Designing a minibinder against a DUF2147 protein

The target was a DUF2147 domain-containing protein from Rhodobacterales, possibly a single domain of it.

Target sequence: MKRIVLSAIAVLGMAGMASADPIEGTWQTQPDDGRVGHIQIAPCGGGYCGTLVRSFDTSGAVVQTGNEGSQIVRQMSPTGGGNYTGKVFRPSNGKVYNGKAAVSGNSMKLSGCVAGGLLCSSQTWQRVN

Its site combined an exposed strand, from Leu118 to Ser122, with nonpolar side chains such as Val114 and Leu119. Nearby lay basic Arg90, Lys95 and Lys109, and a loop carrying acidic Asp32 and Asp33.

Starting binder, 63 residues: QRKSKAGFIVDVPQDATIEEIEAAMAENQRLRRENAGDPGFEEFYQIGWSMLEELLARKRAEQ

The two are predicted to dock like this:
Amino acid sequence: MKRIVLSAIAVLGMAGMASADPIEGTWQTQPDDGRVGHIQIAPCGGGYCGTLVRSFDTSGAVVQTGNEGSQIVRQMSPTGGGNYTGKVFRPSNGKVYNGKAAVSGNSMKLSGCVAGGLLCSSQTWQRVN
Amino acid sequence: QRKSKAGFIVDVPQDATIEEIEAAMAENQRLRRENAGDPGFEEFYQIGWSMLEELLARKRAEQ
Repeated sequence: MKRIVLSAIAVLGMAGMASADPIEGTWQTQPDDGRVGHIQIAPCGGGYCGTLVRSFDTSGAVVQTGNEGSQIVRQMSPTGGGNYTGKVFRPSNGKVYNGKAAVSGNSMKLSGCVAGGLLCSSQTWQRVN
Repeated sequence: QRKSKAGFIVDVPQDATIEEIEAAMAENQRLRRENAGDPGFEEFYQIGWSMLEELLARKRAEQ
């Protein structure tokens, strides 16, 4: 048998490559206690999860905080319009909070909420990649 | 919304009911006590309390 239509296979492959979700990628956190982190966000179980992969001090030097490998962003699911809901983990106290994310281009507003969603704290994260 | 000295933003929904605000104020006090001694949480709960107080006063004046 001659080769099956390889040009059709290549076309199908291109369709798959164009579908990355806007939340995916590596994000730099807002400074906290003289440190920033890189959070790598990728698909996980029907949503998106983010892992702290590297931390930096105020001079830009790589540091070991003991929290590298922690899943900071958990199960963020799209709600439309660049918005997501899920959970966020704070390594300093080991607690999980209701979370929201709003992605607009190279910026993300990441929020953690308490008191039934009435009291929220948010930061702006910047896309690295 | 209100910006902390540490640079995070504190937010409260302006359409909350008086009952929801009062419950959030009680929960704010509980969480502040639970997290006593953490300077980052102290500022968050102080700002949150102030914002909830202002919103409660406004909602009561609208009745």

The binder paired its second strand with that target strand and brought two helices against the site. All structures and binding outcomes here were computed, not measured.

The first design put alanine in place of Asp11, glutamate in place of Asn28 and lysine in place of Glu34. Asp11 had formed a salt bridge with the target's Lys109 and a backbone hydrogen bond with its Cys120; the others had grazed its Leu119 and Lys95, respectively. The design ranked far lower than the start, with no reliable pose. Losing the bridge or placing lysine near Lys95 may have hurt, but the effects could not be separated.

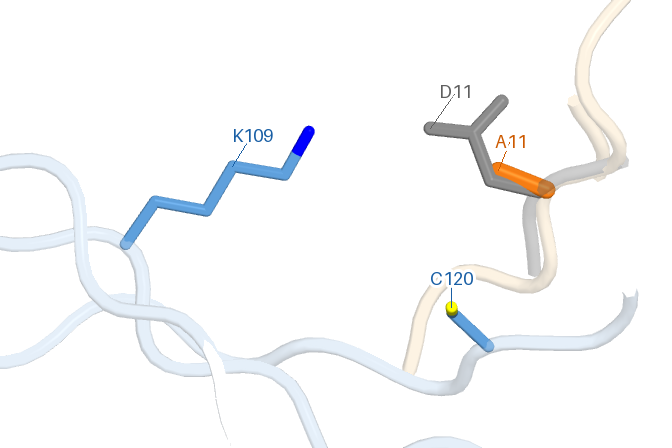
Alanine in place of Asp11 by the target's Lys109 and Cys120, with the old side chain gray, the new orange and target residues blue. Only one of the repeated predictions is pictured each time, with dashes for its possible hydrogen bonds; the description keeps to bonds found in a majority of the models.

Next came isoleucine in place of Leu31, which rested against the target's Val114 from the first helix. This was computed to be unfavorable. Isoleucine kept that contact and binder Asn35 gained a hydrogen bond to target Asn93, but the Asp11 salt bridge disappeared. Branching near the backbone may have shifted the fit.

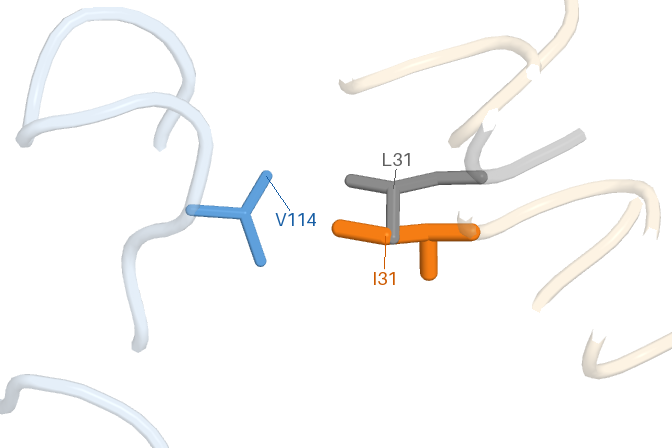
Isoleucine in place of Leu31, with the target's Val114.

Aspartate in place of Glu27 shortened a side chain lying against the target's Ala115. The ranking hardly moved. Aspartate still reached Ala115, suggesting that the extra length mattered little.

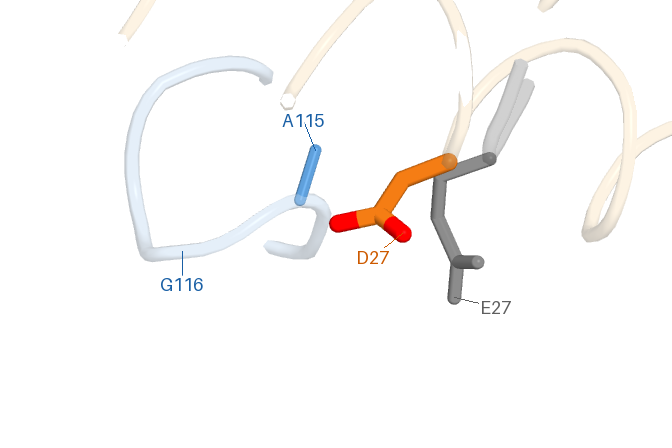
Aspartate in place of Glu27, with the target's Ala115 and Gly116.

Glutamine in place of Val10 altered a strand residue that only brushed the target's Leu119 and Cys120. The design came out far behind in the prediction and could not be placed confidently. Such light contacts did not explain this; valine, which favors strands, may have supported the binder's own fold.

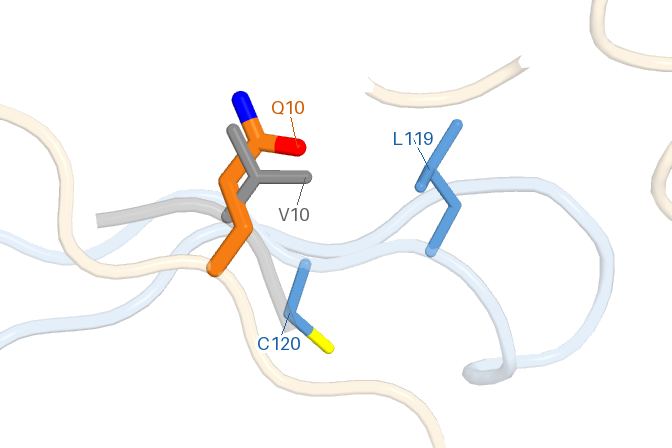
Glutamine in place of Val10, overlaid on the earlier pose by the target's Leu119 and Cys120.

In the second helix came leucine in place of Phe41, whose ring lay against the target's Arg90, Asn93 and Tyr97. This was predicted to improve binding greatly, and the design became the running best. Leucine touched only Arg90, while binder Tyr45 now met target Leu119. Removing the bulky ring perhaps let the helix settle better.

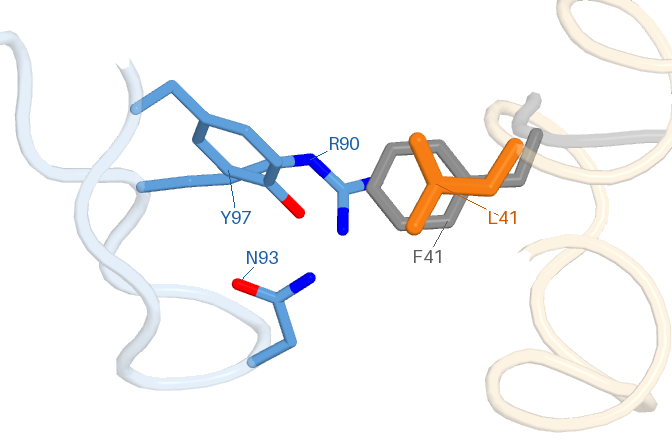
Leucine in place of Phe41, with the target's Arg90, Asn93 and Tyr97.

Alanine in place of Asp38 changed a loop residue that formed a salt bridge with the target's Arg90. The design ranked far lower. Alanine made no lasting target contact, so the charge pair was probably an important anchor.

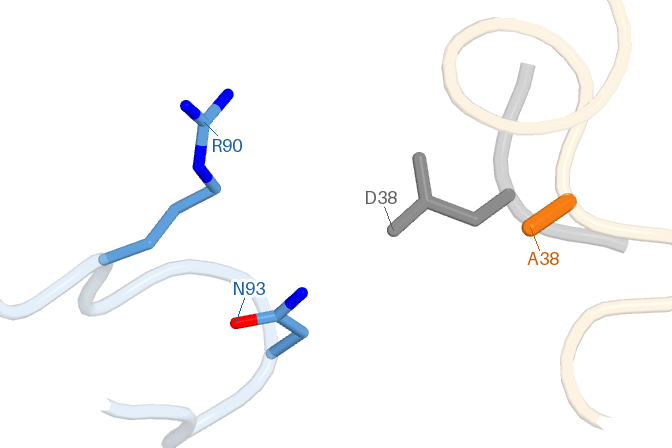
Alanine in place of Asp38, with the target's Arg90 and Asn93.

The next design combined aspartate in place of Asn35, lysine in place of Gly40 and serine in place of Gly48. Asn35 had hydrogen-bonded to the target's Lys95, Gly40 had no steady partner, and Gly48 had skimmed its Leu119. The combination came out ahead in the prediction and became the running best. Asp35 formed a salt bridge with Lys95, and Lys40 bridged to the target's Asp32 and Asp33. Ser48 and binder Leu52 settled against Leu119, which Tyr45 left. Matched charges and fewer helix-loosening glycines were plausible causes, though no replacement could be credited alone.

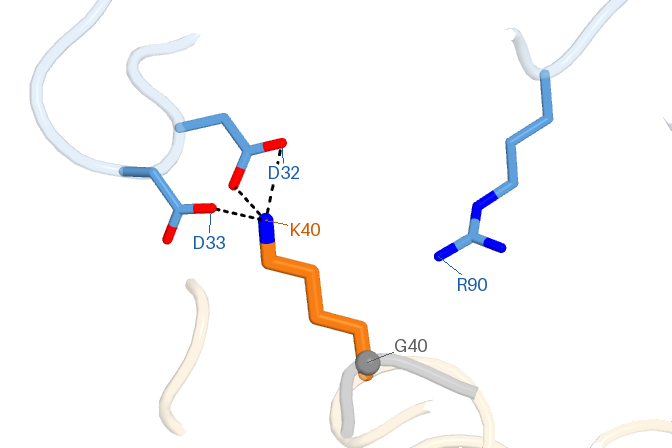
Lysine in place of Gly40, with the target's Asp32, Asp33 and Arg90.

Arginine in place of Lys40 kept a positive charge facing the target's Asp32 and Asp33. The prediction was essentially unchanged. Arginine bridged only to Asp32, so reaching both acids seemed unnecessary, and lysine stayed.

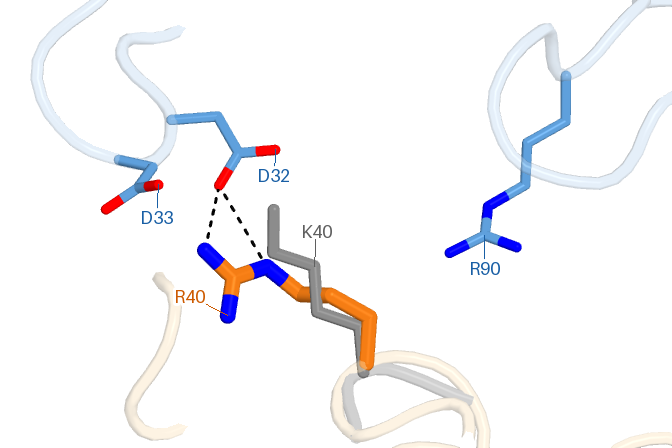
Arginine in place of Lys40, with the target's Asp32, Asp33 and Arg90.

Just past the binder's second strand came arginine in place of Pro13, which leaned on the target's Leu118. This design ranked higher and became the running best. Arg13 kept the packing and added a backbone hydrogen bond with Leu118, while binder Val12 and Ala16 gained contact with target Leu119 and Leu118, respectively. Proline lacks a backbone NH, so replacing it probably let the strand pairing extend.

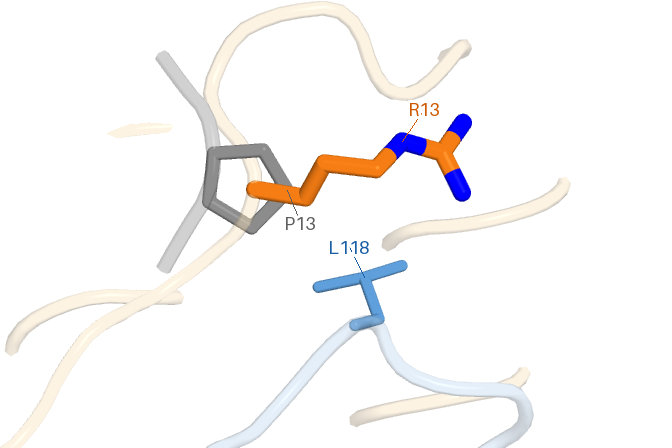
Arginine in place of Pro13, with the target's Leu118.

Glutamine in place of Glu34 neutralized a residue that by now lay against the target's Lys95 in a salt bridge. The design ranked about level with the running best and was set aside. Glutamine hydrogen-bonded to Lys95, perhaps enough while binder Asp35 supplied the charge.

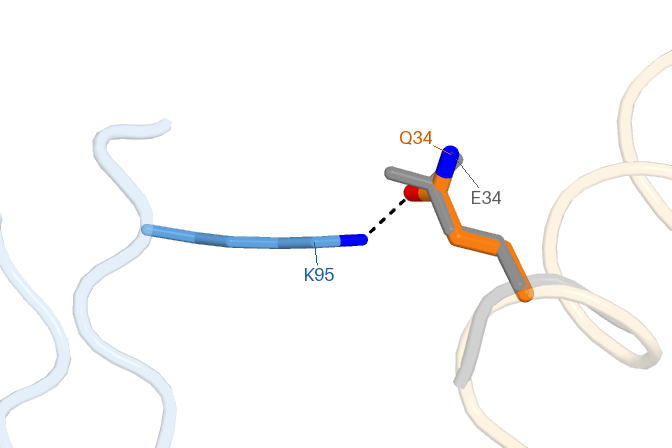
Glutamine in place of Glu34, with the target's Lys95.

Another design carried tyrosine in place of Phe44, leucine in place of Ser48 and valine in place of Leu52. All had packed against the target's Leu119, and Phe44 also against its Val114, Cys120 and Ser121. Together they were predicted to impair binding. Tyr44 retained only Ser121, Leu48 stayed on Leu119, and Val52 scarcely reached it. Binder Phe8 gained contacts with the target's Gln30, Asp32 and Gln123, but these apparently could not offset the looser nonpolar packing. No single replacement could be blamed.

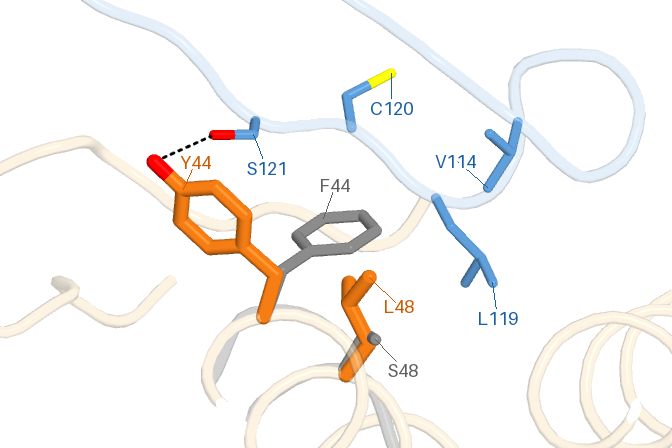
Tyrosine in place of Phe44 and leucine in place of Ser48, with the target's Val114, Leu119, Cys120 and Ser121.

Arginine in place of Ala16 enlarged a loop residue touching the target's Leu118. The effect was computed to be neutral, and alanine stayed. Arginine touched the same leucine, its charge finding no target partner.

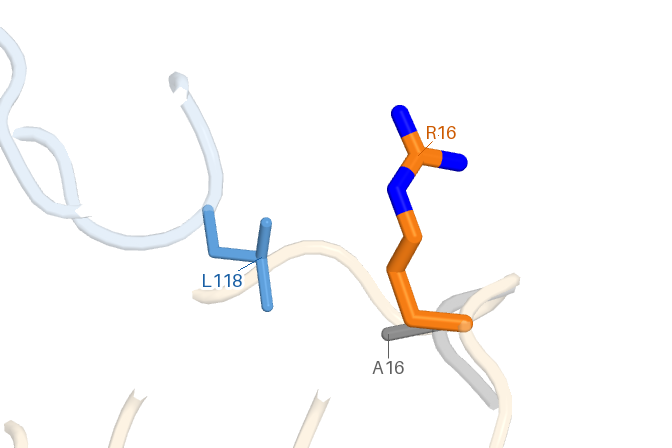
Arginine in place of Ala16, with the target's Leu118.

Glutamate in place of Asp35 lengthened the acid paired with the target's Lys95. The ranking held steady, and aspartate remained. Glutamate kept the bridge, packed against Lys95 and target Tyr97, and hydrogen-bonded to the latter. Charge seemed to count more than these added contacts.

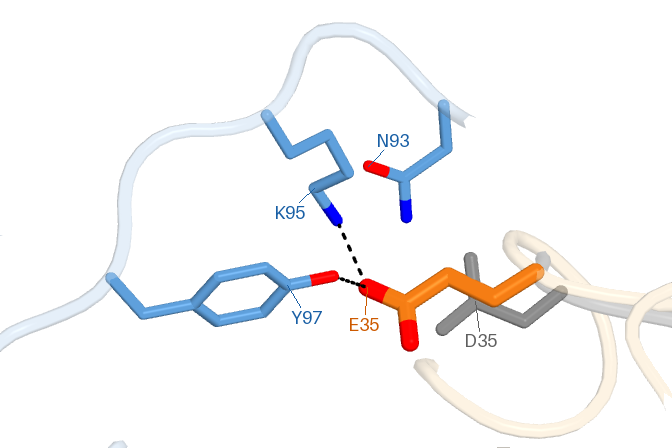
Glutamate in place of Asp35, with the target's Asn93, Lys95 and Tyr97.

Methionine in place of Leu41 revisited the position resting on the target's Arg90. Neither came out ahead in the prediction, so leucine was kept. Methionine made the same contact, suggesting that either flexible, nonaromatic side chain fitted.

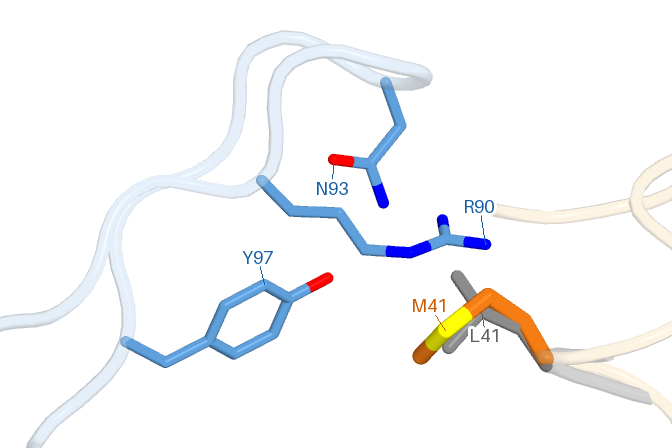
Methionine in place of Leu41, with the target's Arg90, Asn93 and Tyr97.

Then came leucine in place of Ile9, proline in place of Arg13 and phenylalanine in place of Leu41. Ile9 and Arg13 had made backbone hydrogen bonds with the target's Ser122 and Leu118, respectively; Arg13 had also packed against Leu118, and Leu41 against its Arg90. The set was computed to be highly unfavorable. Leu9 kept its bond, but Pro13 kept only the packing, and the binder's Val12 and Ala16 contacts vanished. Phe41 touched Arg90 and Asn93, while binder Asp38 lost its salt bridge. Undoing two earlier gains probably explained the fall, leaving Leu9's effect unknown.

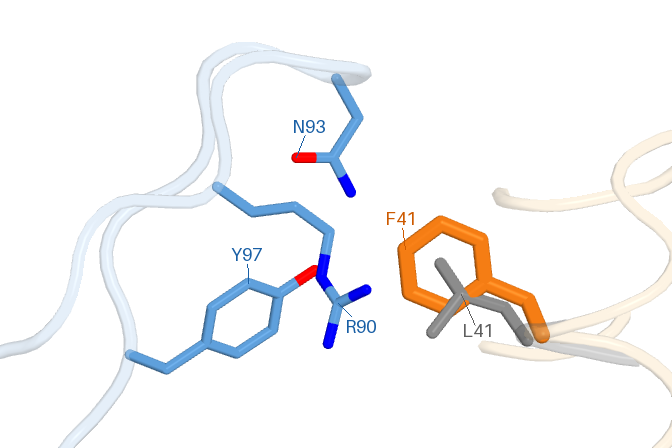
Phenylalanine in place of Leu41, with the target's Arg90, Asn93 and Tyr97.

Lysine in place of Arg13 changed the residue packed and backbone-bonded to the target's Leu118. Predicted binding stayed much the same, and arginine was retained. Lysine preserved both interactions, consistent with the backbone NH mattering more than the side chain's tip.

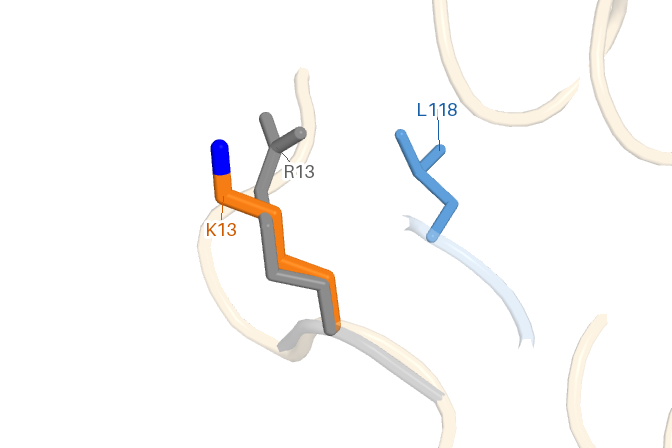
Lysine in place of Arg13, with the target's Leu118.

Valine in place of Ile9 trimmed a residue whose backbone paired with the target's Ser122. This ranked about the same and was not adopted. The bond persisted, probably because both residues suit strands.

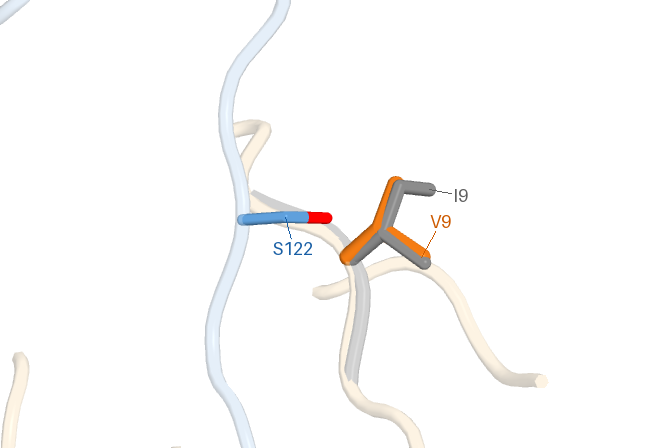
Valine in place of Ile9, with the target's Ser122.

A further design had glycine in place of Ala24, leucine in place of Asp35 and isoleucine in place of Lys40. Ala24 had rested on the target's Leu118, Asp35 had bridged to its Lys95, and Lys40 to its Asp32 and Asp33. The design came out behind in the prediction. Gly24 only grazed Leu118 and Leu119, Leu35 had no steady partner, and Ile40 merely brushed Asp32 and Arg90. Binder Val12 and Leu52 gained contact with Leu118 as Ala16 lost it. The missing salt bridges likely contributed, though glycine may also have loosened the helix.

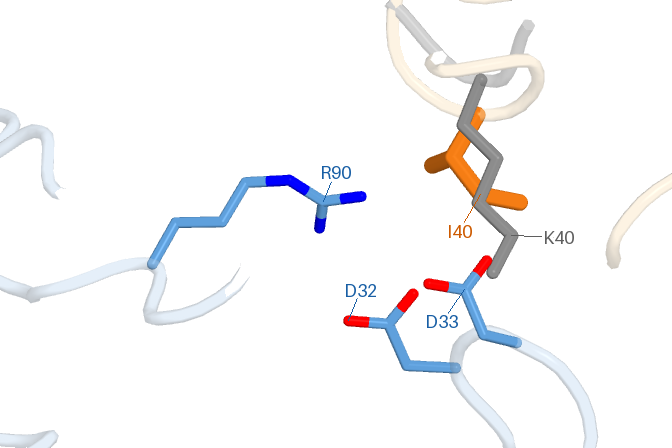
Isoleucine in place of Lys40, with the target's Asp32, Asp33 and Arg90.

The best design overall carried Arg13, Asp35, Lys40, Leu41 and Ser48. It ranked far higher than the start, with a confidently predicted interface.

Final binder: QRKSKAGFIVDVRQDATIEEIEAAMAENQRLRREDAGDPKLEEFYQISWSMLEELLARKRAEQ

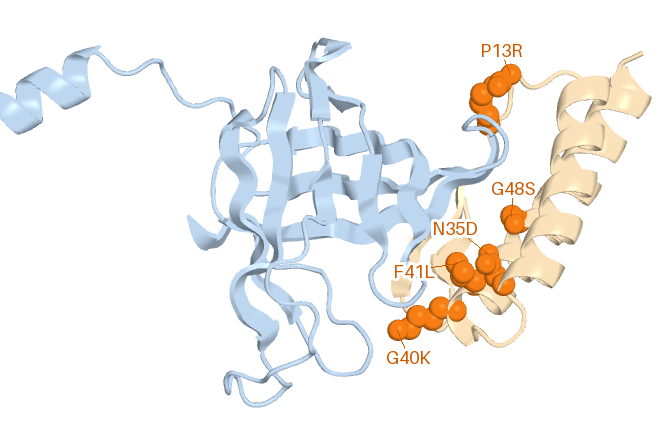
The final complex, with the target pale blue, the binder pale orange and side chains differing from the start as orange spheres.

The predictions favored a binder strand paired with the target's Ser122, Cys120 and Leu118 through positions 9, 11 and 13, with an available backbone NH at 13 and valine at 10. Over the target's Val114 and Leu119, they favored keeping the binder's Leu31, Phe44 and Leu52, with leucine or methionine at 41 against target Arg90.

Around that core they favored complementary charges, most clearly binder Asp38 facing Arg90. Evidence from combined changes also supported acids at 11 and 35 for the target's Lys109 and Lys95, and a base at 40 for its acidic loop. The choices to avoid were proline at 13, phenylalanine at 41, glutamine at 10, isoleucine at 31, and nonpolar side chains in place of those charged anchors.